Scientist: The target is a peptidase inhibitor family I36 protein from Actinomycetes: MTNLLIAAAVTGTALLGFTPTAAADNPLCPANTICVYKHANYAGGRFTYPAYTTGYDRFALRSYNTGGTIDNSISSVINNTDYRIEFRENWYIPCNGAMFTVFPHTEVNDLSQRSTFPPERIVNANDIFSCASIYV

The starting design is a 90-residue minibinder: QSRSKLSRRLDEYYDARFARRRRRGGGSSSSSSAAAVAAGFDDDELADAYERFRRILPETNRRSPSAVYSREQLDYYFREFLRALLERRR

Structure prediction before any mutation:
Amino acid sequence: MTNLLIAAAVTGTALLGFTPTAAADNPLCPANTICVYKHANYAGGRFTYPAYTTGYDRFALRSYNTGGTIDNSISSVINNTDYRIEFRENWYIPCNGAMFTVFPHTEVNDLSQRSTFPPERIVNANDIFSCASIYV
Amino acid sequence: QSRSKLSRRLDEYYDARFARRRRRGGGSSSSSSAAAVAAGFDDDELADAYERFRRILPETNRRSPSAVYSREQLDYYFREFLRALLERRR
């Protein structure tokens, strides 16, 4: 009884705290999907991975909704999923080469401002990826 | 399970990287590391960021049971997570 009363009251009070629930995901990308964009700042053509896409994907086989391949072309990314996507330089199974990771519920507005892993092979992350490893 | 092992590895990484060790300045090796990005966070913010990262990484790894993360990979992942948080502040 006491715990139930406290939980109900605290829940109501907690909603008045600093809980920015509405700003979790970028609405430019559908819920539970990953979107890649041709230009920085989520501009230009978009390609969307459906929810729960998993495994290795070859970018040369994918096109933006505006046409043109996403291969060696991605400049910004939104990840509105609960799993991470790992971008890699080379199409192989498994994908290999320079790596960049986009964590769940995060976004990268300009890959030209980012660098890849490993650090000794730091390259501009813009327009260099040909493969994704998606870890559902 | 493998989530528990990764969580322990993450805590070891974080302690080694961010522990307050004023007399241990010899390793001049963090210019492009998570430590460099962490300069944009005060201690409370960094601790909160780490707690979020600590939960997220094992969760996203549960379907990749053979994954082994070197300390260098953990540093890269945390760096990129911190950068993502800074980006959202804008």
């Amino acid at each position: 009884m006491t715990n139930l009363l406290i939980a109900a009251a605290v829940t109501g009070t907690a909603l008045l705290g600093f809980t920015p629930t509405a700003a979790a995901d970028n609405p430019l990308c559908p819920a539970n999907t990953i979107c890649v964009y041709k230009h920085a700042n989520y501009a230009g053509g978009r390609f969307t991975y459906p929810a729960y896409t998993t495994g290795y994907d070859r970018f040369a086989l994918r096109s933006y909704n505006t046409g043109g391949t996403i291969d060696n072309s991605i400049s910004s990314v939104i990840n509105n999923t609960d799993y991470r996507i790992e971008f890699r330089e080379n199409w192989y199974i498994p994908c290999n080469g320079a790596m960049f990771t986009v964590f769940p519920h995060t976004e990268v507005n300009d890959l030209s401002q980012r660098s890849t892993f490993p650090p000794e092979r730091i390259v501009n992350a813009n327009d260099i990826f040909s493969c994704a490893s998606i870890y559902v | 399970q493998s989530r528990s092992k990764l969580s322990r590895r993450l805590d070891e990484y974080y302690d080694a990287r961010f522990a307050r060790r004023r007399r241990r300045g010899g390793g001049s090796s963090s210019s492009s590391s998570a430590a460099a990005v962490a300069a944009g966070f005060d201690d409370d913010e960094l601790a909160d960021a780490y707690e979020r990262f600590r939960r997220i990484l094992p969760e996203t790894n549960r379907r990749s049971p053979s994954a082994v993360y070197s300390r260098e990979q953990l540093d890269y992942y945390f760096r990129e997570f911190l950068r993502a948080l800074l980006e959202r502040r804008r």

All structures and effects here are computed predictions, not measurements.

Can the first trial, Y76Q/E87I, be regarded as beneficial for engaging the target?

Colleague: No, it is predicted to be detrimental. Both swaps sit in the binder's fourth helix, but neither version is placed reliably on the target, so contacts can't explain the loss.

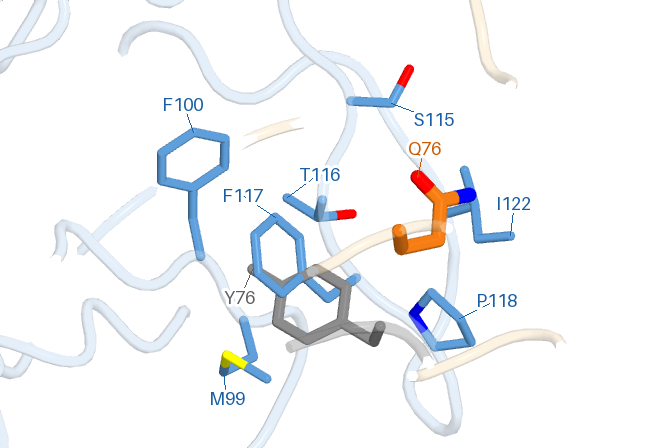
Y76Q is shown near target M99, T116 and F117, with the old side chain gray, the new one orange and target residues blue. Only one of the repeated predictions is pictured each time, with dashes for its possible hydrogen bonds; some don't hold up in repeat predictions, and the text doesn't count them.

Scientist: I'm tempted to drop Y69L/A84E. Would that mean missing a better binder?

Colleague: No, it is predicted to bind about the same. Neither L69, in a loop, nor E84, in helix 4, keeps a lasting contact with the target. We stay with the starting design.

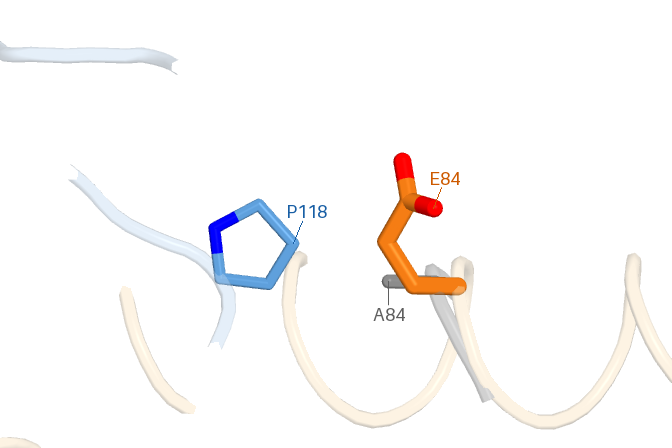
A84E is shown near target P118, with the old binder laid onto the new pose.

Scientist: If N61Y went into the binder, would the complex be more or less stable?

Colleague: Less stable, as modelled. Helix 3 trades a small amide for a large aromatic ring, and the binding pose remains uncertain.

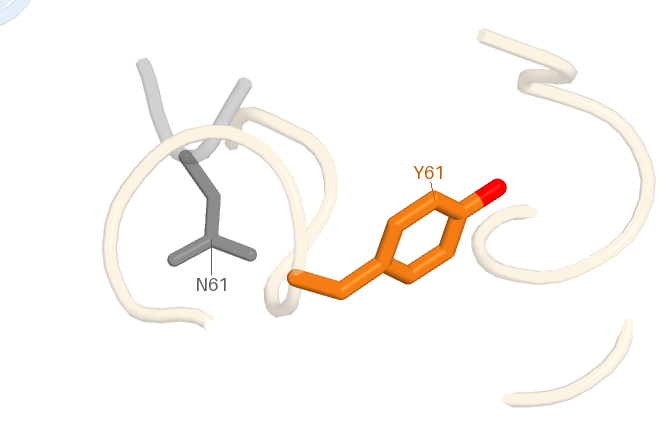
N61Y is shown with the old binder laid onto the new pose and no target residue close enough to draw.

Scientist: How does binding shift, if at all, with N61S/E80P?

Colleague: The prediction shifts downward. Proline might disrupt helix 4, but there is no dependable pose, and its effect can't be separated from that of the serine in helix 3.

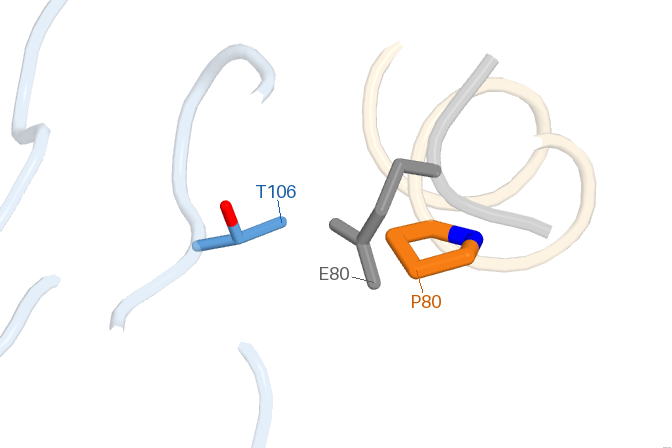
E80P is shown near target T106, with the old binder laid onto the new pose.

Scientist: Is S64I/R83D an improvement or a regression?

Colleague: A predicted regression. A loop residue turns hydrophobic and a helix 4 charge flips from positive to negative, again without a trustworthy pose. The start remains the best design so far.

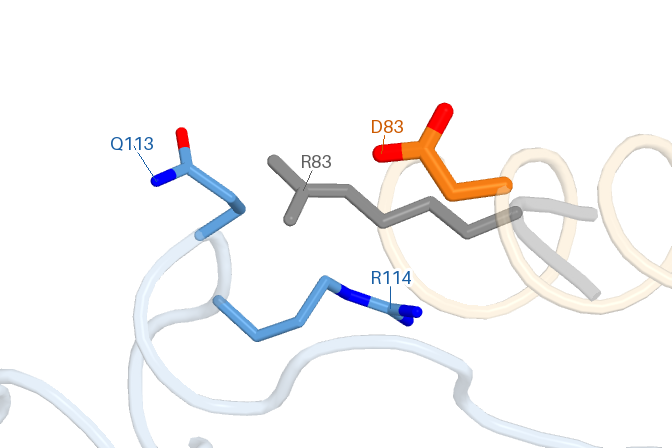
R83D is shown with target Q113 and R114.

Scientist: Can Y77F/R83Q be considered beneficial for binding?

Colleague: Yes, it is predicted to help, and we carry both swaps forward. The binder now adopts a well-defined pose with helix 4 against the target. F77, lacking tyrosine's hydroxyl, rests on target M99, T101 and F103, a largely nonpolar patch that should suit a plain aromatic ring. Q83 lies against target R114, where the original arginine might have been repelled. Either swap, or both, could be responsible.

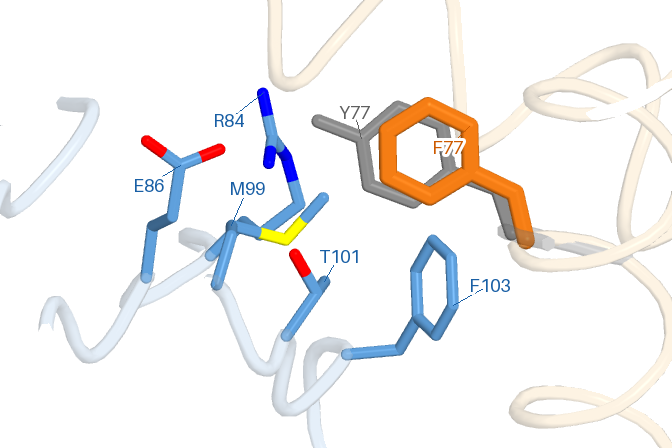
Y77F is shown with target M99, T101 and F103.

Scientist: If I drop T60D, am I missing a better binder?

Colleague: Yes, keep it; it is predicted to bind better. In helix 3, T60 hydrogen-bonds to target R84 and touches target P104. Aspartate gives up P104 but forms a salt bridge with R84. That charge pairing plausibly outweighs the losses elsewhere: binder N61's hydrogen bond to the same arginine, and the contacts of binder L57 and Y76 with target F103 and F100, respectively.

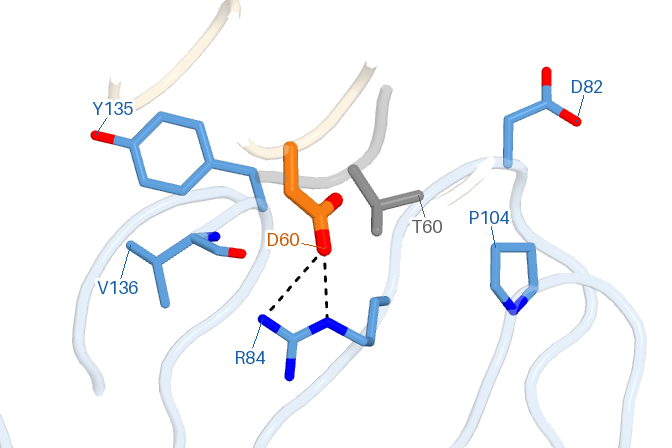
T60D is shown with target R84, P104 and Y135.

Scientist: Would Y76E/R79K make the complex more or less stable?

Colleague: Far less stable in the prediction, so we leave it out. In the best design so far, Y76 of helix 4 sits on target M99, T116 and F117, while R79 only grazes target S115. The variant has no reliable pose. Putting a charge on that mostly hydrophobic surface seems likelier to blame than the conservative lysine swap, though neither is tested alone.

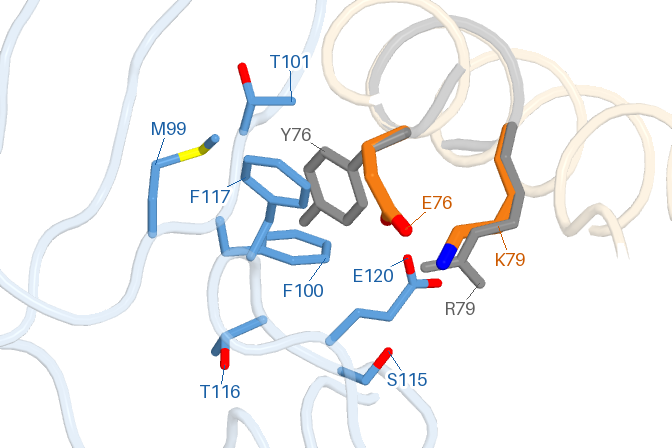
Y76E/R79K is laid onto the earlier design's pose, near target M99, S115, T116 and F117.

Scientist: Can you tell me how binding shifts, if at all, with D48R/A84G?

Colleague: Predicted binding shifts upward, and both swaps stay. In helix 3, R48 brushes target T21, where aspartate has no consistent partner. In helix 4, alanine rests on target T106, while glycine only skims T106, E107 and R114. Meanwhile, binder F81 gains contact with target T106, R88 with target D25, and D60 with target Y135, which binder R63 releases. Removing the methyl group may let the helix settle closer, but R48 could also contribute.

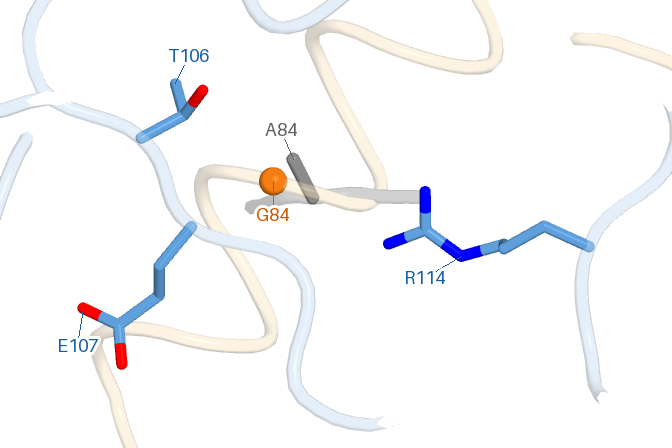
A84G is shown with target T106, E107 and R114.

Scientist: Is E59R/E87D an improvement or a regression over the best design so far?

Colleague: A predicted improvement, and we build on it. E59 in helix 3 has no regular partner, whereas R59 hydrogen-bonds to the backbone of target D82. E87 in helix 4 only brushes target E107, N109 and R114. The shorter D87 nestles against the first two, hydrogen-bonds to the N109 backbone and forms a salt bridge with R114.

Binder G84 also gains a backbone-to-backbone hydrogen bond with target E107, and L85 reaches target T106. However, F77 leaves target T101, and R88 loses packing against target D25 and T106. The new polar bonds may explain the gain, but the credit can't be divided between the swaps.

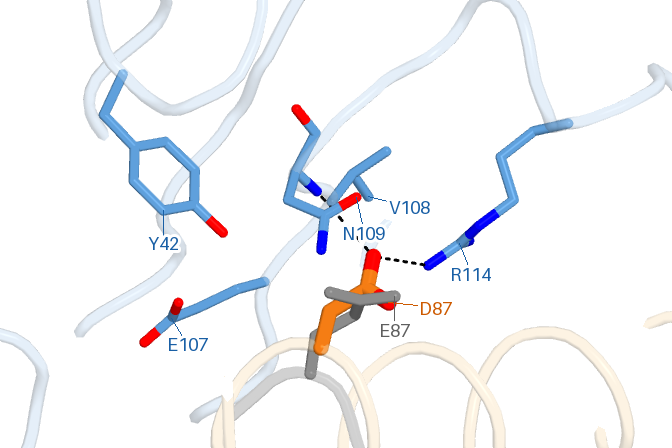
E87D is shown with target E107, N109 and R114.

Scientist: Can L57M/E72A be regarded as beneficial?

Colleague: No, it is computed to be detrimental. Alanine removes a negative charge in helix 4 near target E120, but also most of E72's contact with target F117. In helix 3, L57 leans on target R84, whereas M57 meets target F103. Binder I56 also loses target R84, R59 loses its hydrogen bond, and D60 leaves target Y135. These losses may outweigh any relief from repulsion.

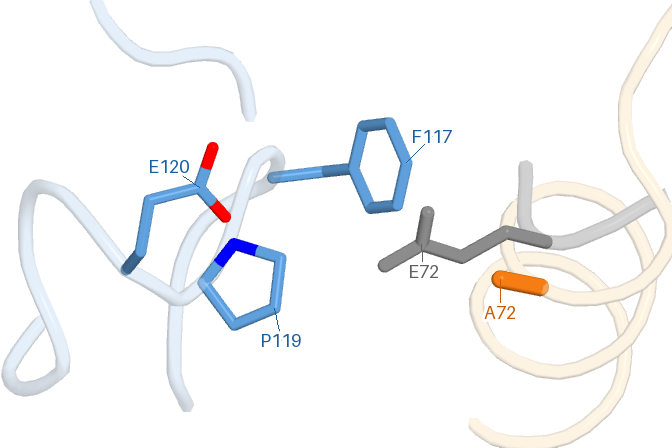
E72A is shown with target F117, P119 and E120.

Scientist: Would leaving out S7A/F81Y cost us a better binder?

Colleague: No, expected binding is about the same, so we don't adopt it. Position 7 in helix 1 has no steady partner either way. Y81 in helix 4 covers target F103 and T106 as F81 does, suggesting that either ring serves. Helix 3 gains some packing at D60 and loses some at I56 and L57.

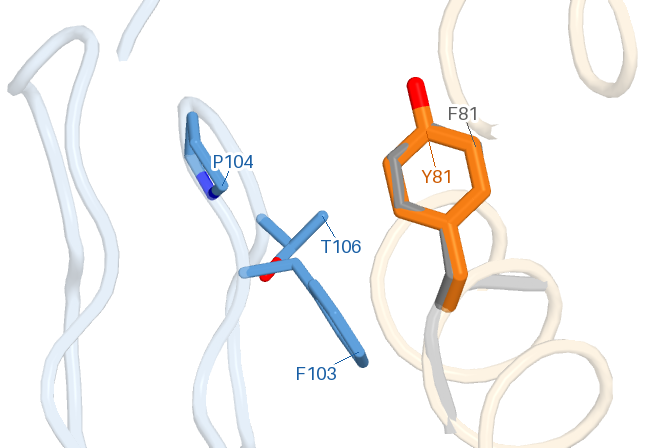
F81Y is shown with target F103, P104 and T106.

Scientist: With L57M/Q83R in the binder, would the complex be more or less stable?

Colleague: Much less stable, as predicted. Position 57 again moves from target R84 to F103. Arginine at 83 still lies against target R114, but now two positive charges meet. Binder I56, D60 and L85 each lose a contact, while R88 regains target T106. Repulsion and a disturbed helix 3 may both contribute.

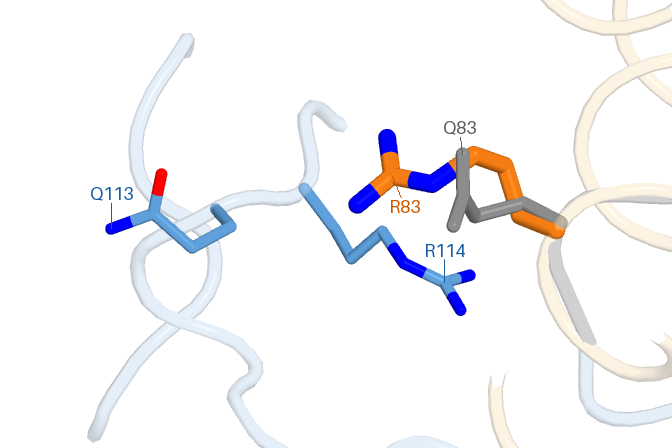
Q83R is shown with target Q113 and R114.

Scientist: Which way does binding shift, if at all, with I56W?

Colleague: Downward, in the prediction. Tryptophan touches the same target residues as isoleucine: R84, F103 and P104. Its bulk may displace its helix 3 neighbours, since L57 loses target R84 and R59 loses its bond to target D82, while D60 trades packing on target Y135 for R84. We keep isoleucine.

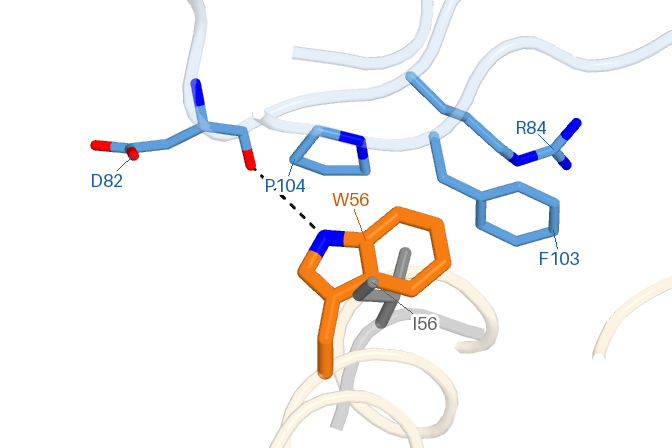
I56W is shown with target D82, R84, F103 and P104.

Scientist: For binding, is Q73L an improvement or a regression?

Colleague: Neither; it is predicted to perform on par, so Q73 stays. Both side chains reach from helix 4 to target F117, and extra hydrophobicity apparently adds little there.

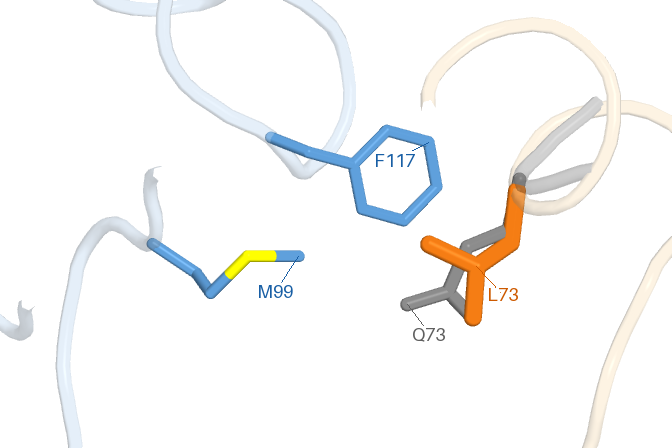
Q73L is shown with target M99 and F117.

Scientist: Does S33P/Q83R count as beneficial for engaging the target?

Colleague: No, it is predicted to hurt. Position 33 in helix 2 has no lasting target contact before or after. R83 again brings positive charge beside target R114, and binder I56 and L57 both lose target R84. Repulsion is a reasonable suspect, although proline could also disturb the fold.

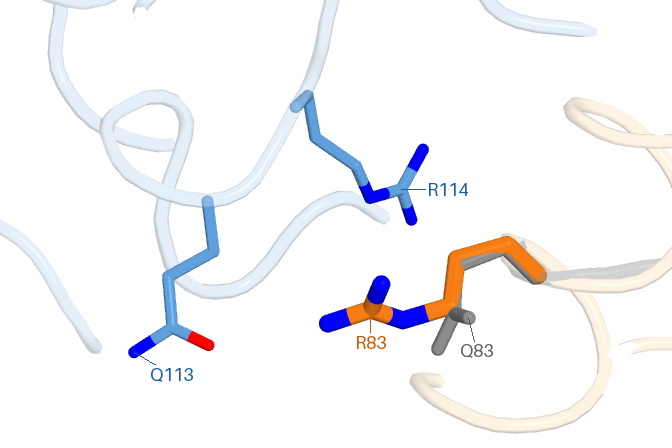
Q83R is shown beside target Q113 and R114.

Scientist: I'm tempted to drop R3E. Would I miss a better binder?

Colleague: No, modelled binding is about the same. Neither residue at this loop position engages the target consistently. Binder I56 loses target R84 and Y76 loses target M99, with no evident cost.

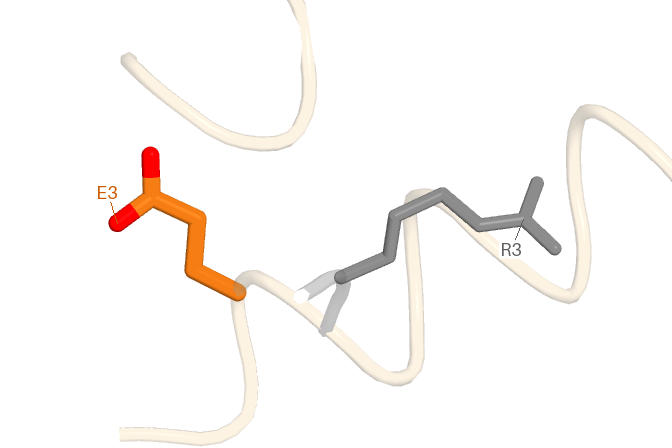
R3E is shown with the old binder laid onto the new pose and no target residue close enough to draw.

Scientist: Which design is best overall?

Colleague: The one carrying D48R/E59R/T60D/Y77F/R83Q/A84G/E87D, which has a confidently modelled interface and is predicted to bind far better than the start: QSRSKLSRRLDEYYDARFARRRRRGGGSSSSSSAAAVAAGFDDDELARAYERFRRILPRDNRRSPSAVYSREQLDYFFREFLQGLLDRRR

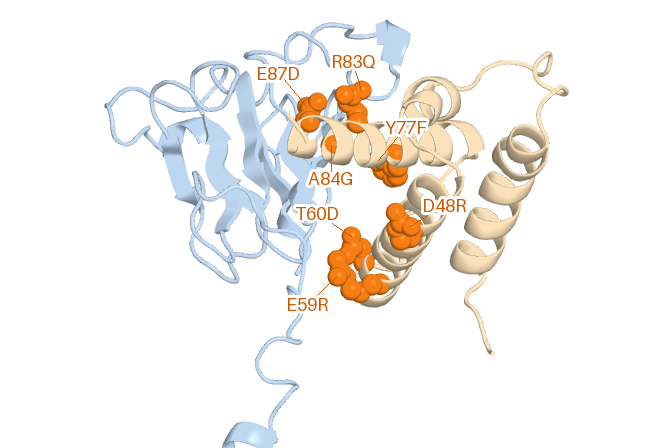
The final complex is shown with the target pale blue, the binder pale orange and side chains that differ from the start as orange spheres.

Scientist: So what does this target want from a binder?

Colleague: The predictions favor a hydrophobic centre flanked by polar contacts, supplied by helices 3 and 4. Aromatic rings at binder 53, 76, 77 and 81 cover target M99, F103 and F117, with phenylalanine or tyrosine tolerated at 81. E72 and Q73 add packing on target F117, and leucine does about as well at 73.

Around target R84, they favor medium-sized, branched side chains at 56 and 57 and an acid at 60, with R59 bonding to the nearby target backbone. Around target R114, they favor acids at 80 and 87 and neutral glutamine at 83. Glycine at binder 84 may allow the close backbone approach to target E107, while binder R88 pairs with target D25 and bonds to the backbones of target A23 and H105.

They argue against tryptophan at 56. Less certainly, because the swaps come in pairs, they also disfavor arginine at 83, methionine at 57 and losing the ring at 76.